# Fitting a minibinder to a DUF1697 protein

How does a small protein grip a surface where oily side chains lie among amides, hydroxyls and charges? Covering the oily parts is favorable, but every polar group that loses its water needs a new partner. That is the problem posed by this site on a DUF1697 domain-containing protein from Devosiaceae.

Target sequence: MGVYVVLLRAIGPATHKVMSMADWRGASEDAGFLKPETYVATGNMIVEAGGTLHEVTARMDAVVKRCGLGAGNKVFVRKPATLRRLVKSNPFPDAATERPGQVGIYFMARARPYFGWVKDYDGSEPIHIEGNHLIVDHGDTEGQSQRLPGIIEKRSGPATARNWNTLQNLAQRATERERKSRE

Starting minibinder, 64 residues: MLLLFLFDDDFIEQIIEIFKKLKNASEKEVRYEIFQLLKKNGIKNPKRIEQMIKQMVKYWKEFR

The predicted pose of the binder on its target:
Amino acid sequence: MGVYVVLLRAIGPATHKVMSMADWRGASEDAGFLKPETYVATGNMIVEAGGTLHEVTARMDAVVKRCGLGAGNKVFVRKPATLRRLVKSNPFPDAATERPGQVGIYFMARARPYFGWVKDYDGSEPIHIEGNHLIVDHGDTEGQSQRLPGIIEKRSGPATARNWNTLQNLAQRATERERKSRE
Amino acid sequence: MLLLFLFDDDFIEQIIEIFKKLKNASEKEVRYEIFQLLKKNGIKNPKRIEQMIKQMVKYWKEFR
Repeated sequence: MGVYVVLLRAIGPATHKVMSMADWRGASEDAGFLKPETYVATGNMIVEAGGTLHEVTARMDAVVKRCGLGAGNKVFVRKPATLRRLVKSNPFPDAATERPGQVGIYFMARARPYFGWVKDYDGSEPIHIEGNHLIVDHGDTEGQSQRLPGIIEKRSGPATARNWNTLQNLAQRATERERKSRE
Repeated sequence: MLLLFLFDDDFIEQIIEIFKKLKNASEKEVRYEIFQLLKKNGIKNPKRIEQMIKQMVKYWKEFR
């Protein structure tokens, strides 16, 4: 039994009509997940479950499909320690402080994604590799490129992204849940 | 992949609230409200604004 952080890809207004965050919490409880807690509307959950990351991912995929979501709403699962490592790495500290909404974290589906293309990337965005994650300074909203998310998925496989503020809040909440679960 | 998650944490919720408020409104009204929300979030590039509004109007039509 451990704490897991779940992120859903491609959640927006249309998916909320099919599966609200409340629907997701209820369906997760019905499937045997313990104490599901969602954070904001973008498809983030902190939950307790047994099994490996792979087993938890497969079970949660079945839950969201039962709620009516499709193949594009892929499930990504991480441990709290992984989120803490991402926060601690903090490769763009000025951006993270002044404009955290413009710092993106890409959670890759593959355990060992190919990132050899990053050194040859011709866009302006600084990219930091941290395990099977990319952390990107997307610049201010005026200068943001729309190419990079597609390049990431084409070259490195399926991904979902969150901003730095969301990462920090998930890490904090997951760490607190992990501490309480040991009591 | 759209970069919607790179805005304020409640951006998706604000879009859902616009869609609920304007369920029976005209497309012009919806475009105006989305435009105001994008401005509030610092989006100024006309090409990006048009792309996002176009996508959000598609979502609104499916939502209603």

Nothing here is measured: the structures are predictions, and the effect of each change is inferred from the computed interface. Every round makes replacements in the working design, the best binder so far, and is judged against it.

## The binder's opening loop and first helix

What happens when Leu6Gly and Ile12Lys are made together? The result is a predicted loss, and the starting design stays. Binder Leu6 originally rests against target His138, and Ile12 against target Ala41 and Thr42. Removing one nonpolar side chain and putting a charge in place of the other may undo that packing, but the variant cannot be placed reliably, so its contacts are unknown.

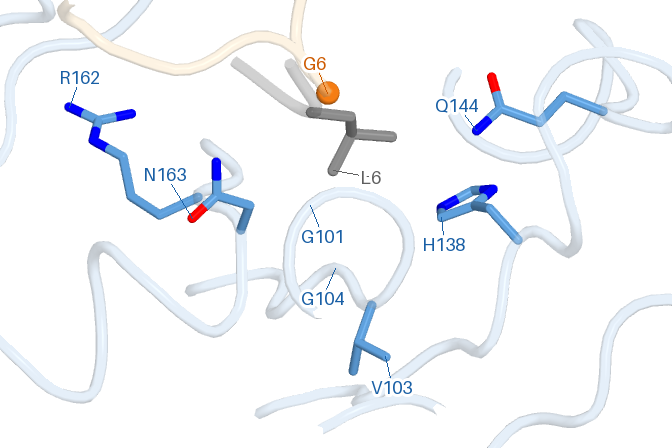
Leu6Gly near target His138, with the variant laid onto the earlier pose, the old side chain gray, the new residue orange and the target blue. Only one of the repeated predictions is pictured each time, with dashes for its possible hydrogen bonds; the discussion ignores those that don't recur across predictions.

What about Leu2Ile with Ile12Leu? This pair gives a predicted gain and enters the working design. Position 2 has no stable contact either way. Binder Leu12 keeps target Ala41 and Thr42 and adds Ile11, Gly12 and Pro13. Leucine branches farther from the backbone than isoleucine, which plausibly suits this patch, though the replacement is not tested alone.

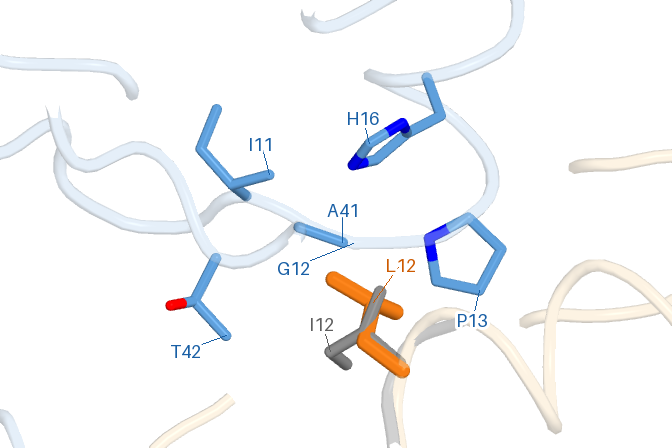
Ile12Leu among target Ile11, Gly12, Pro13, Ala41 and Thr42.

Does shortening an acid by one carbon, as in Glu13Asp, matter? It makes a better predicted binder and is kept. The glutamate lies against target Ala41, whereas the aspartate also meets Val40 and hydrogen-bonds to the Ala41 backbone. The shorter chain seems to put its polar end at a more useful distance.

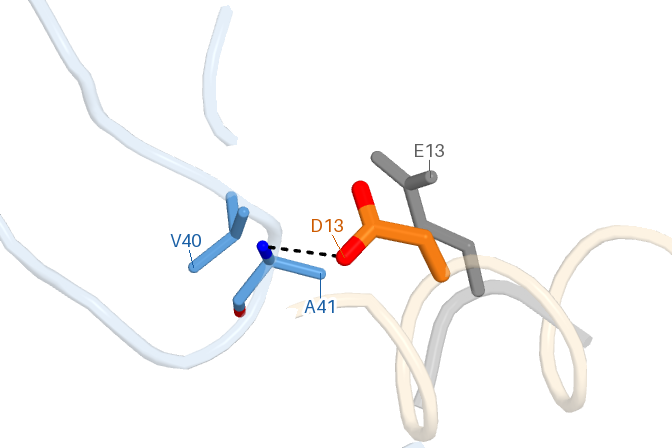
Glu13Asp beside target Val40 and Ala41.

How do Leu3Asn, Phe5Gly and Lys23Ala fare? They bring a large predicted loss and are dropped. Binder position 3 leaves target Gln146 and Pro149. Gly5 still hydrogen-bonds to target Asn163 through its backbone, but has no ring to cover Tyr106, Ala161 and Arg162. Position 23 has no lasting contact before or after. Lost packing may contribute, but no single replacement can be blamed.

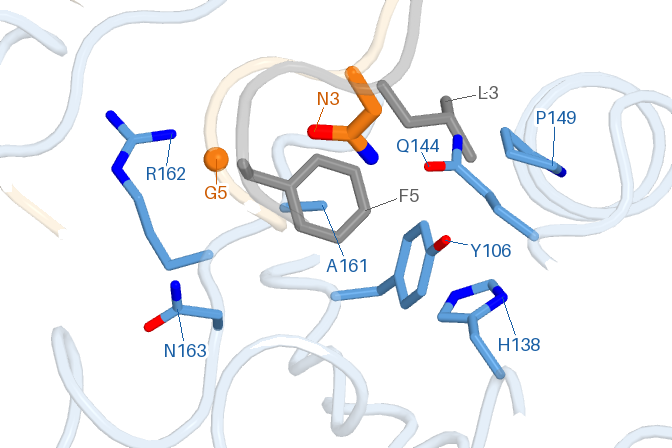
Phe5Gly and Leu3Asn, with target Tyr106, Pro149, Ala161, Arg162 and Asn163.

And if Leu3Asn comes with Asp10Asn instead? Predicted binding is about unchanged, so the working design stands. Position 3 again gives up target Gln146 and Pro149, while position 10 only grazes target Val40 in either form. Leu3Asn by itself therefore seems unlikely to explain the previous round.

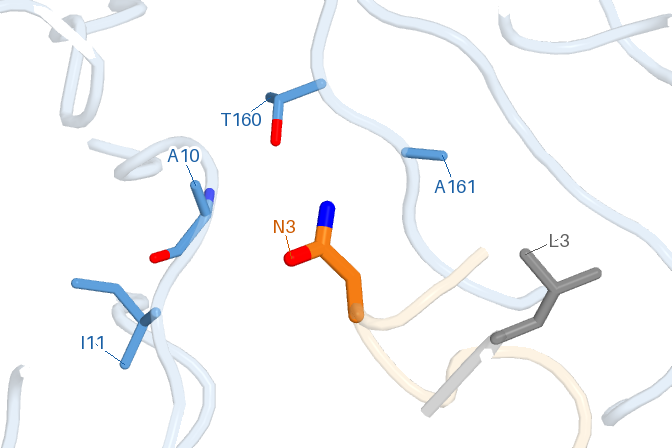
Leu3Asn near target Ala10, Ile11, Thr160 and Ala161, with the old binder laid onto the new pose.

What follows from Leu3Phe, Leu6Thr and Leu12Asn? This is a much poorer predicted binder, and it is set aside. All three binder leucines lie against the target beforehand, and afterward there is no trustworthy arrangement to inspect. One possible cause is that an amide at position 12 poorly matches a largely nonpolar patch.

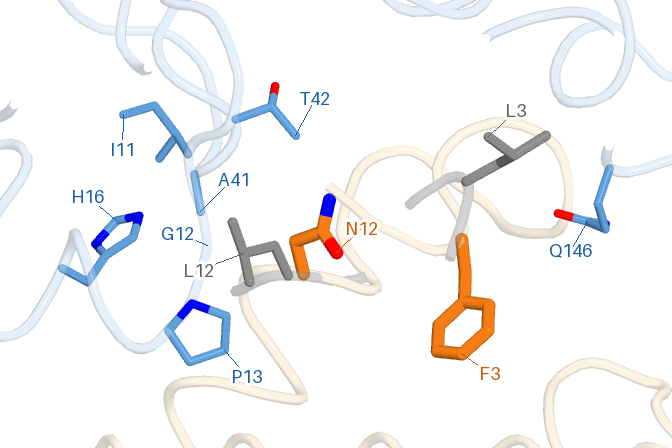
Leu12Asn and Leu3Phe, with target Ile11, Pro13, Ala41 and Gln146.

Where do Leu12Tyr, Asn41Arg and Glu62Val lead? To a large predicted loss, so none is kept. Beforehand, binder Asn41 only brushes target Thr141, and Glu62 bonds to target Lys17 through its backbone. Tyrosine may be too bulky for the place Leu12 occupies, but the variant's position is too uncertain to show this.

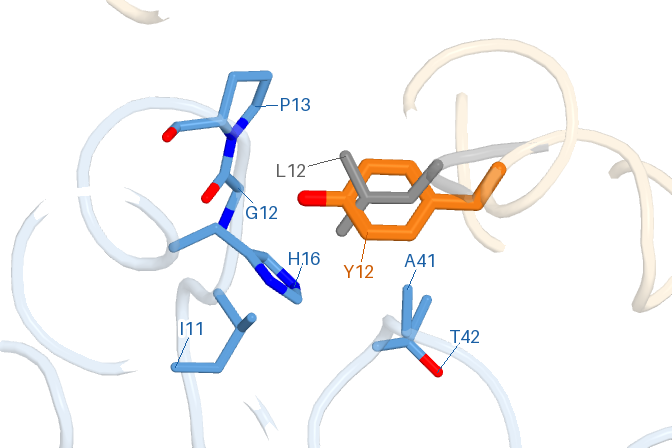
Leu12Tyr with target Ile11, Gly12, Pro13, His16, Ala41 and Thr42.

## The target's strands and the loop at Gln144

What does Leu3Val do alone? The prediction stays about level, and leucine remains. Valine trades the packing against target Gln146 and Pro149 for a glancing touch on Gln144, again suggesting that this packing is dispensable.

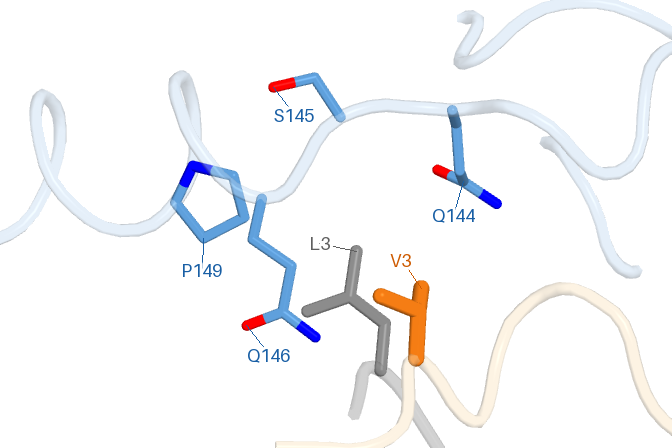
Leu3Val near target Gln144, Gln146 and Pro149.

How does the design respond to Phe7Met and Ile15Leu? With a predicted gain, and both carry forward. Binder position 7 keeps its backbone hydrogen bond to target Asn163, and position 15 still only skims target Pro13. The contacts do not explain the improvement.

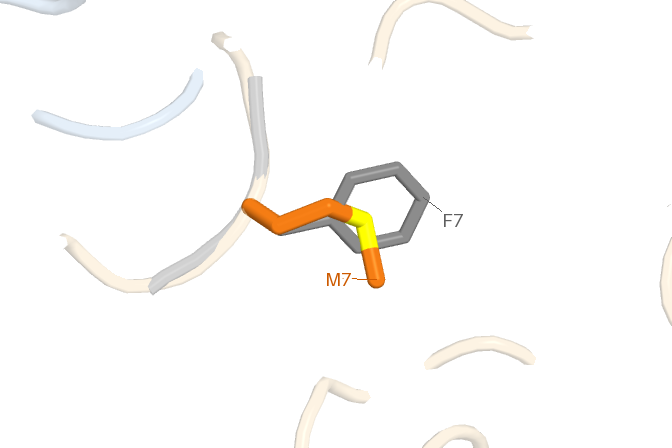
Phe7Met, with no target residue close enough to be drawn.

What of Phe5Gly alongside Asp8Pro and Ile43Phe? The trio makes a better predicted binder, which becomes the working design. The ring at position 5 is gone, but binder Leu6 shifts from target Gln102 and His138 onto Ala161 and Arg162, which that ring had covered. Pro8 lightly touches target Asn163, and Phe43 settles against target Glu142. Proline may shape the loop so that leucine can fill in. Since Phe5Gly also appears in a large loss, its effect probably depends on its neighbors.

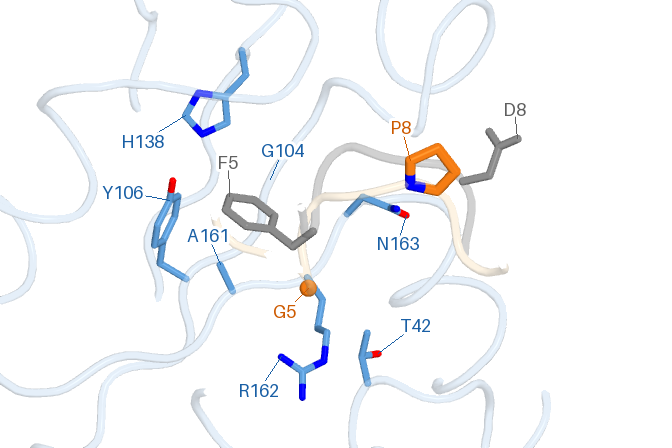
Phe5Gly and Asp8Pro, with target Tyr106, Ala161, Arg162 and Asn163.

## Around target Pro13

What comes of Leu12Phe with Tyr59Phe? A large predicted loss, and both are discarded. Binder Phe12 keeps all of leucine's partners and adds target His16, while position 59 stays on target Pro13. Elsewhere, binder Met7 loses target Gln144 and Leu15 loses target Pro13. The ring at 12 may nudge the helix out of place; touching more residues need not mean fitting better.

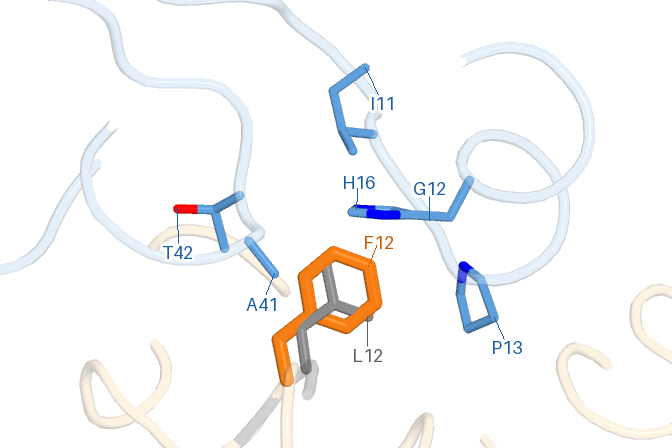
Leu12Phe among target Ile11, Pro13, His16, Ala41 and Thr42.

Which way do Leu4Tyr, Asp10Gly and Tyr59Glu move the design? They yield a predicted gain and are all adopted. Binder Tyr4 lies against target Gly12 and Pro13, which leucine hardly reached. Gly10 grazes target Val40, Glu59 stays on target Pro13, and binder Asp9 and Asp13 regain hydrogen bonds to target Asn163 and Ala41, respectively. Aromatic rings often sit well on proline, so Tyr4 is a plausible contributor, though the credit cannot be divided.

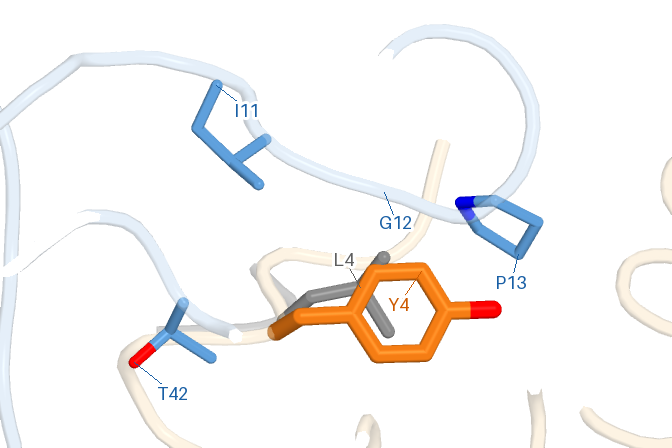
Leu4Tyr beside target Ile11, Gly12, Pro13 and Thr42.

Do Ile16Leu and Asn45Ser shift the balance? There is little predicted change, and neither is kept. Binder Leu16 adds target Pro13 to the existing His16 contact without evident benefit. Position 45 bonds to target Glu142 through its backbone, which either residue can supply.

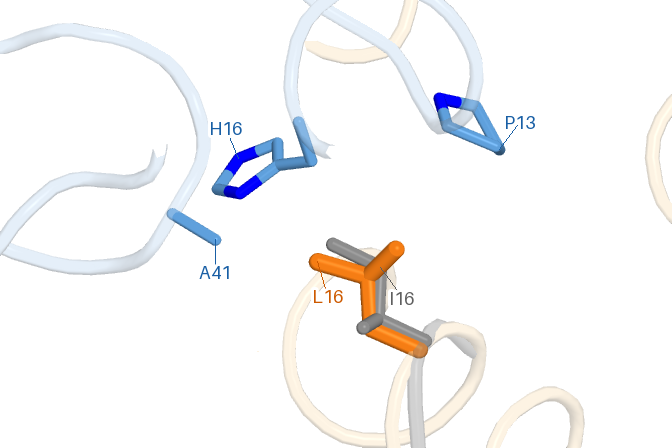
Ile16Leu near target Pro13, His16 and Ala41.

## Around target Asn163

What happens with Gly5Phe, Pro8Glu and Glu59Leu? The variant is a poorer predicted binder, so the working design holds. The ring returns to target Tyr106, Ala161 and Arg162, while binder Leu6 moves back to target Gln102 and His138, and Tyr4 loses target Gly12. Glu8 finds no stable partner, and Leu59 remains on target Pro13. Phe5 and Leu6 appear to compete for one surface, and losing proline may also loosen the loop.

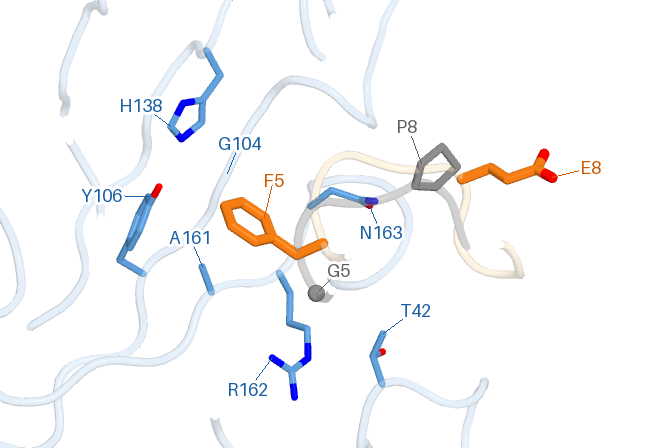
Gly5Phe and Pro8Glu, with target Tyr106, His138, Ala161 and Arg162.

And how do Leu6Gln, Asp9Tyr and Glu62Gln turn out? They cause a large predicted loss and are rejected. Binder Asp9 hydrogen-bonds to target Tyr39, Asn163, Asn165 and Thr166, whereas tyrosine merely leans on Tyr39 and Val40. Binder Gln6 gains hydrogen bonds to target Tyr106 and His138 but leaves Arg162, and position 62 loses its backbone bond to target Lys17. The broken aspartate network is the likeliest cause, though it is not isolated.

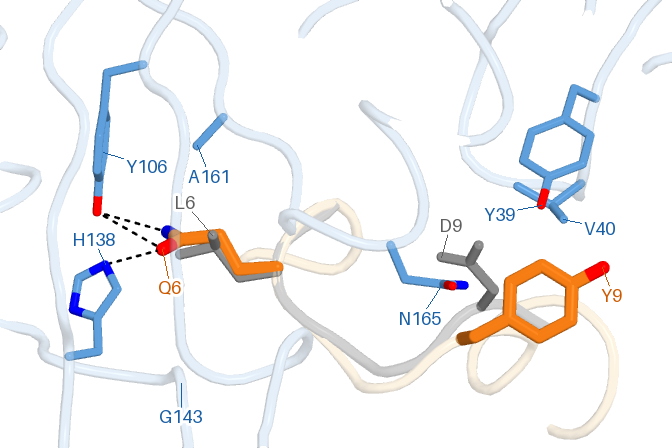
Leu6Gln and Asp9Tyr, with target Tyr39, Val40, Tyr106, His138 and Asn165.

## The whole interface

The best design is the one formed by adding Leu4Tyr, Asp10Gly and Tyr59Glu to the earlier gains. It is a far better predicted binder than the start, with a confidently modelled interface.

Its sequence: MILYGLMPDGFLDQLIEIFKKLKNASEKEVRYEIFQLLKKNGFKNPKRIEQMIKQMVKEWKEFR

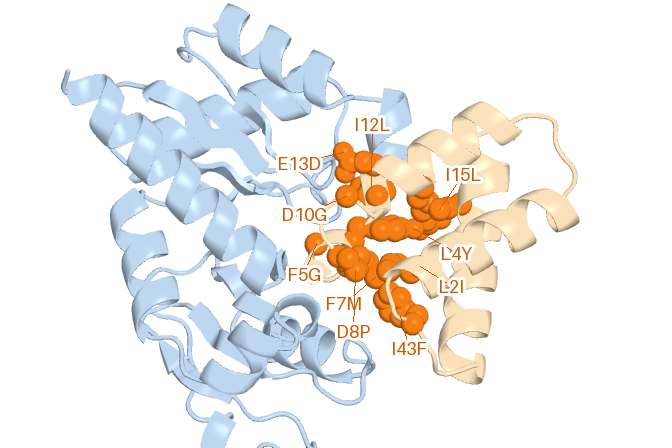
The final complex, with the target pale blue, the binder pale orange and side chains that differ from the start as orange spheres.

So what does this target want? The predictions favor small acids at its polar spots: binder Asp9 among target Tyr39, Asn163, Asn165 and Thr166, and binder Asp13 at the backbone of target Ala41. They favor leucine at position 12, spanning target Ile11 to Pro13 as well as Ala41 and Thr42. Binder Tyr4, Phe19 and Phe63 gather aromatic rings around target Pro13.

In the opening loop, the favored combination has Gly5 and Pro8, with Leu6 on target Ala161 and Arg162 and the backbone of positions 5 and 7 bonded to target Asn163. Further backbone bonds join binder positions 44 and 45 to target Glu142, and 62 and 63 to target Lys17. Positions 3, 16 and 45 appear to tolerate some variation.

The predictions disfavor charged, polar or aromatic residues at position 12, giving up leucine at 6, and tyrosine in place of Asp9. Each of those warnings comes from rounds with several replacements, so the pattern repeated at positions 6 and 12 carries more weight than any single loss.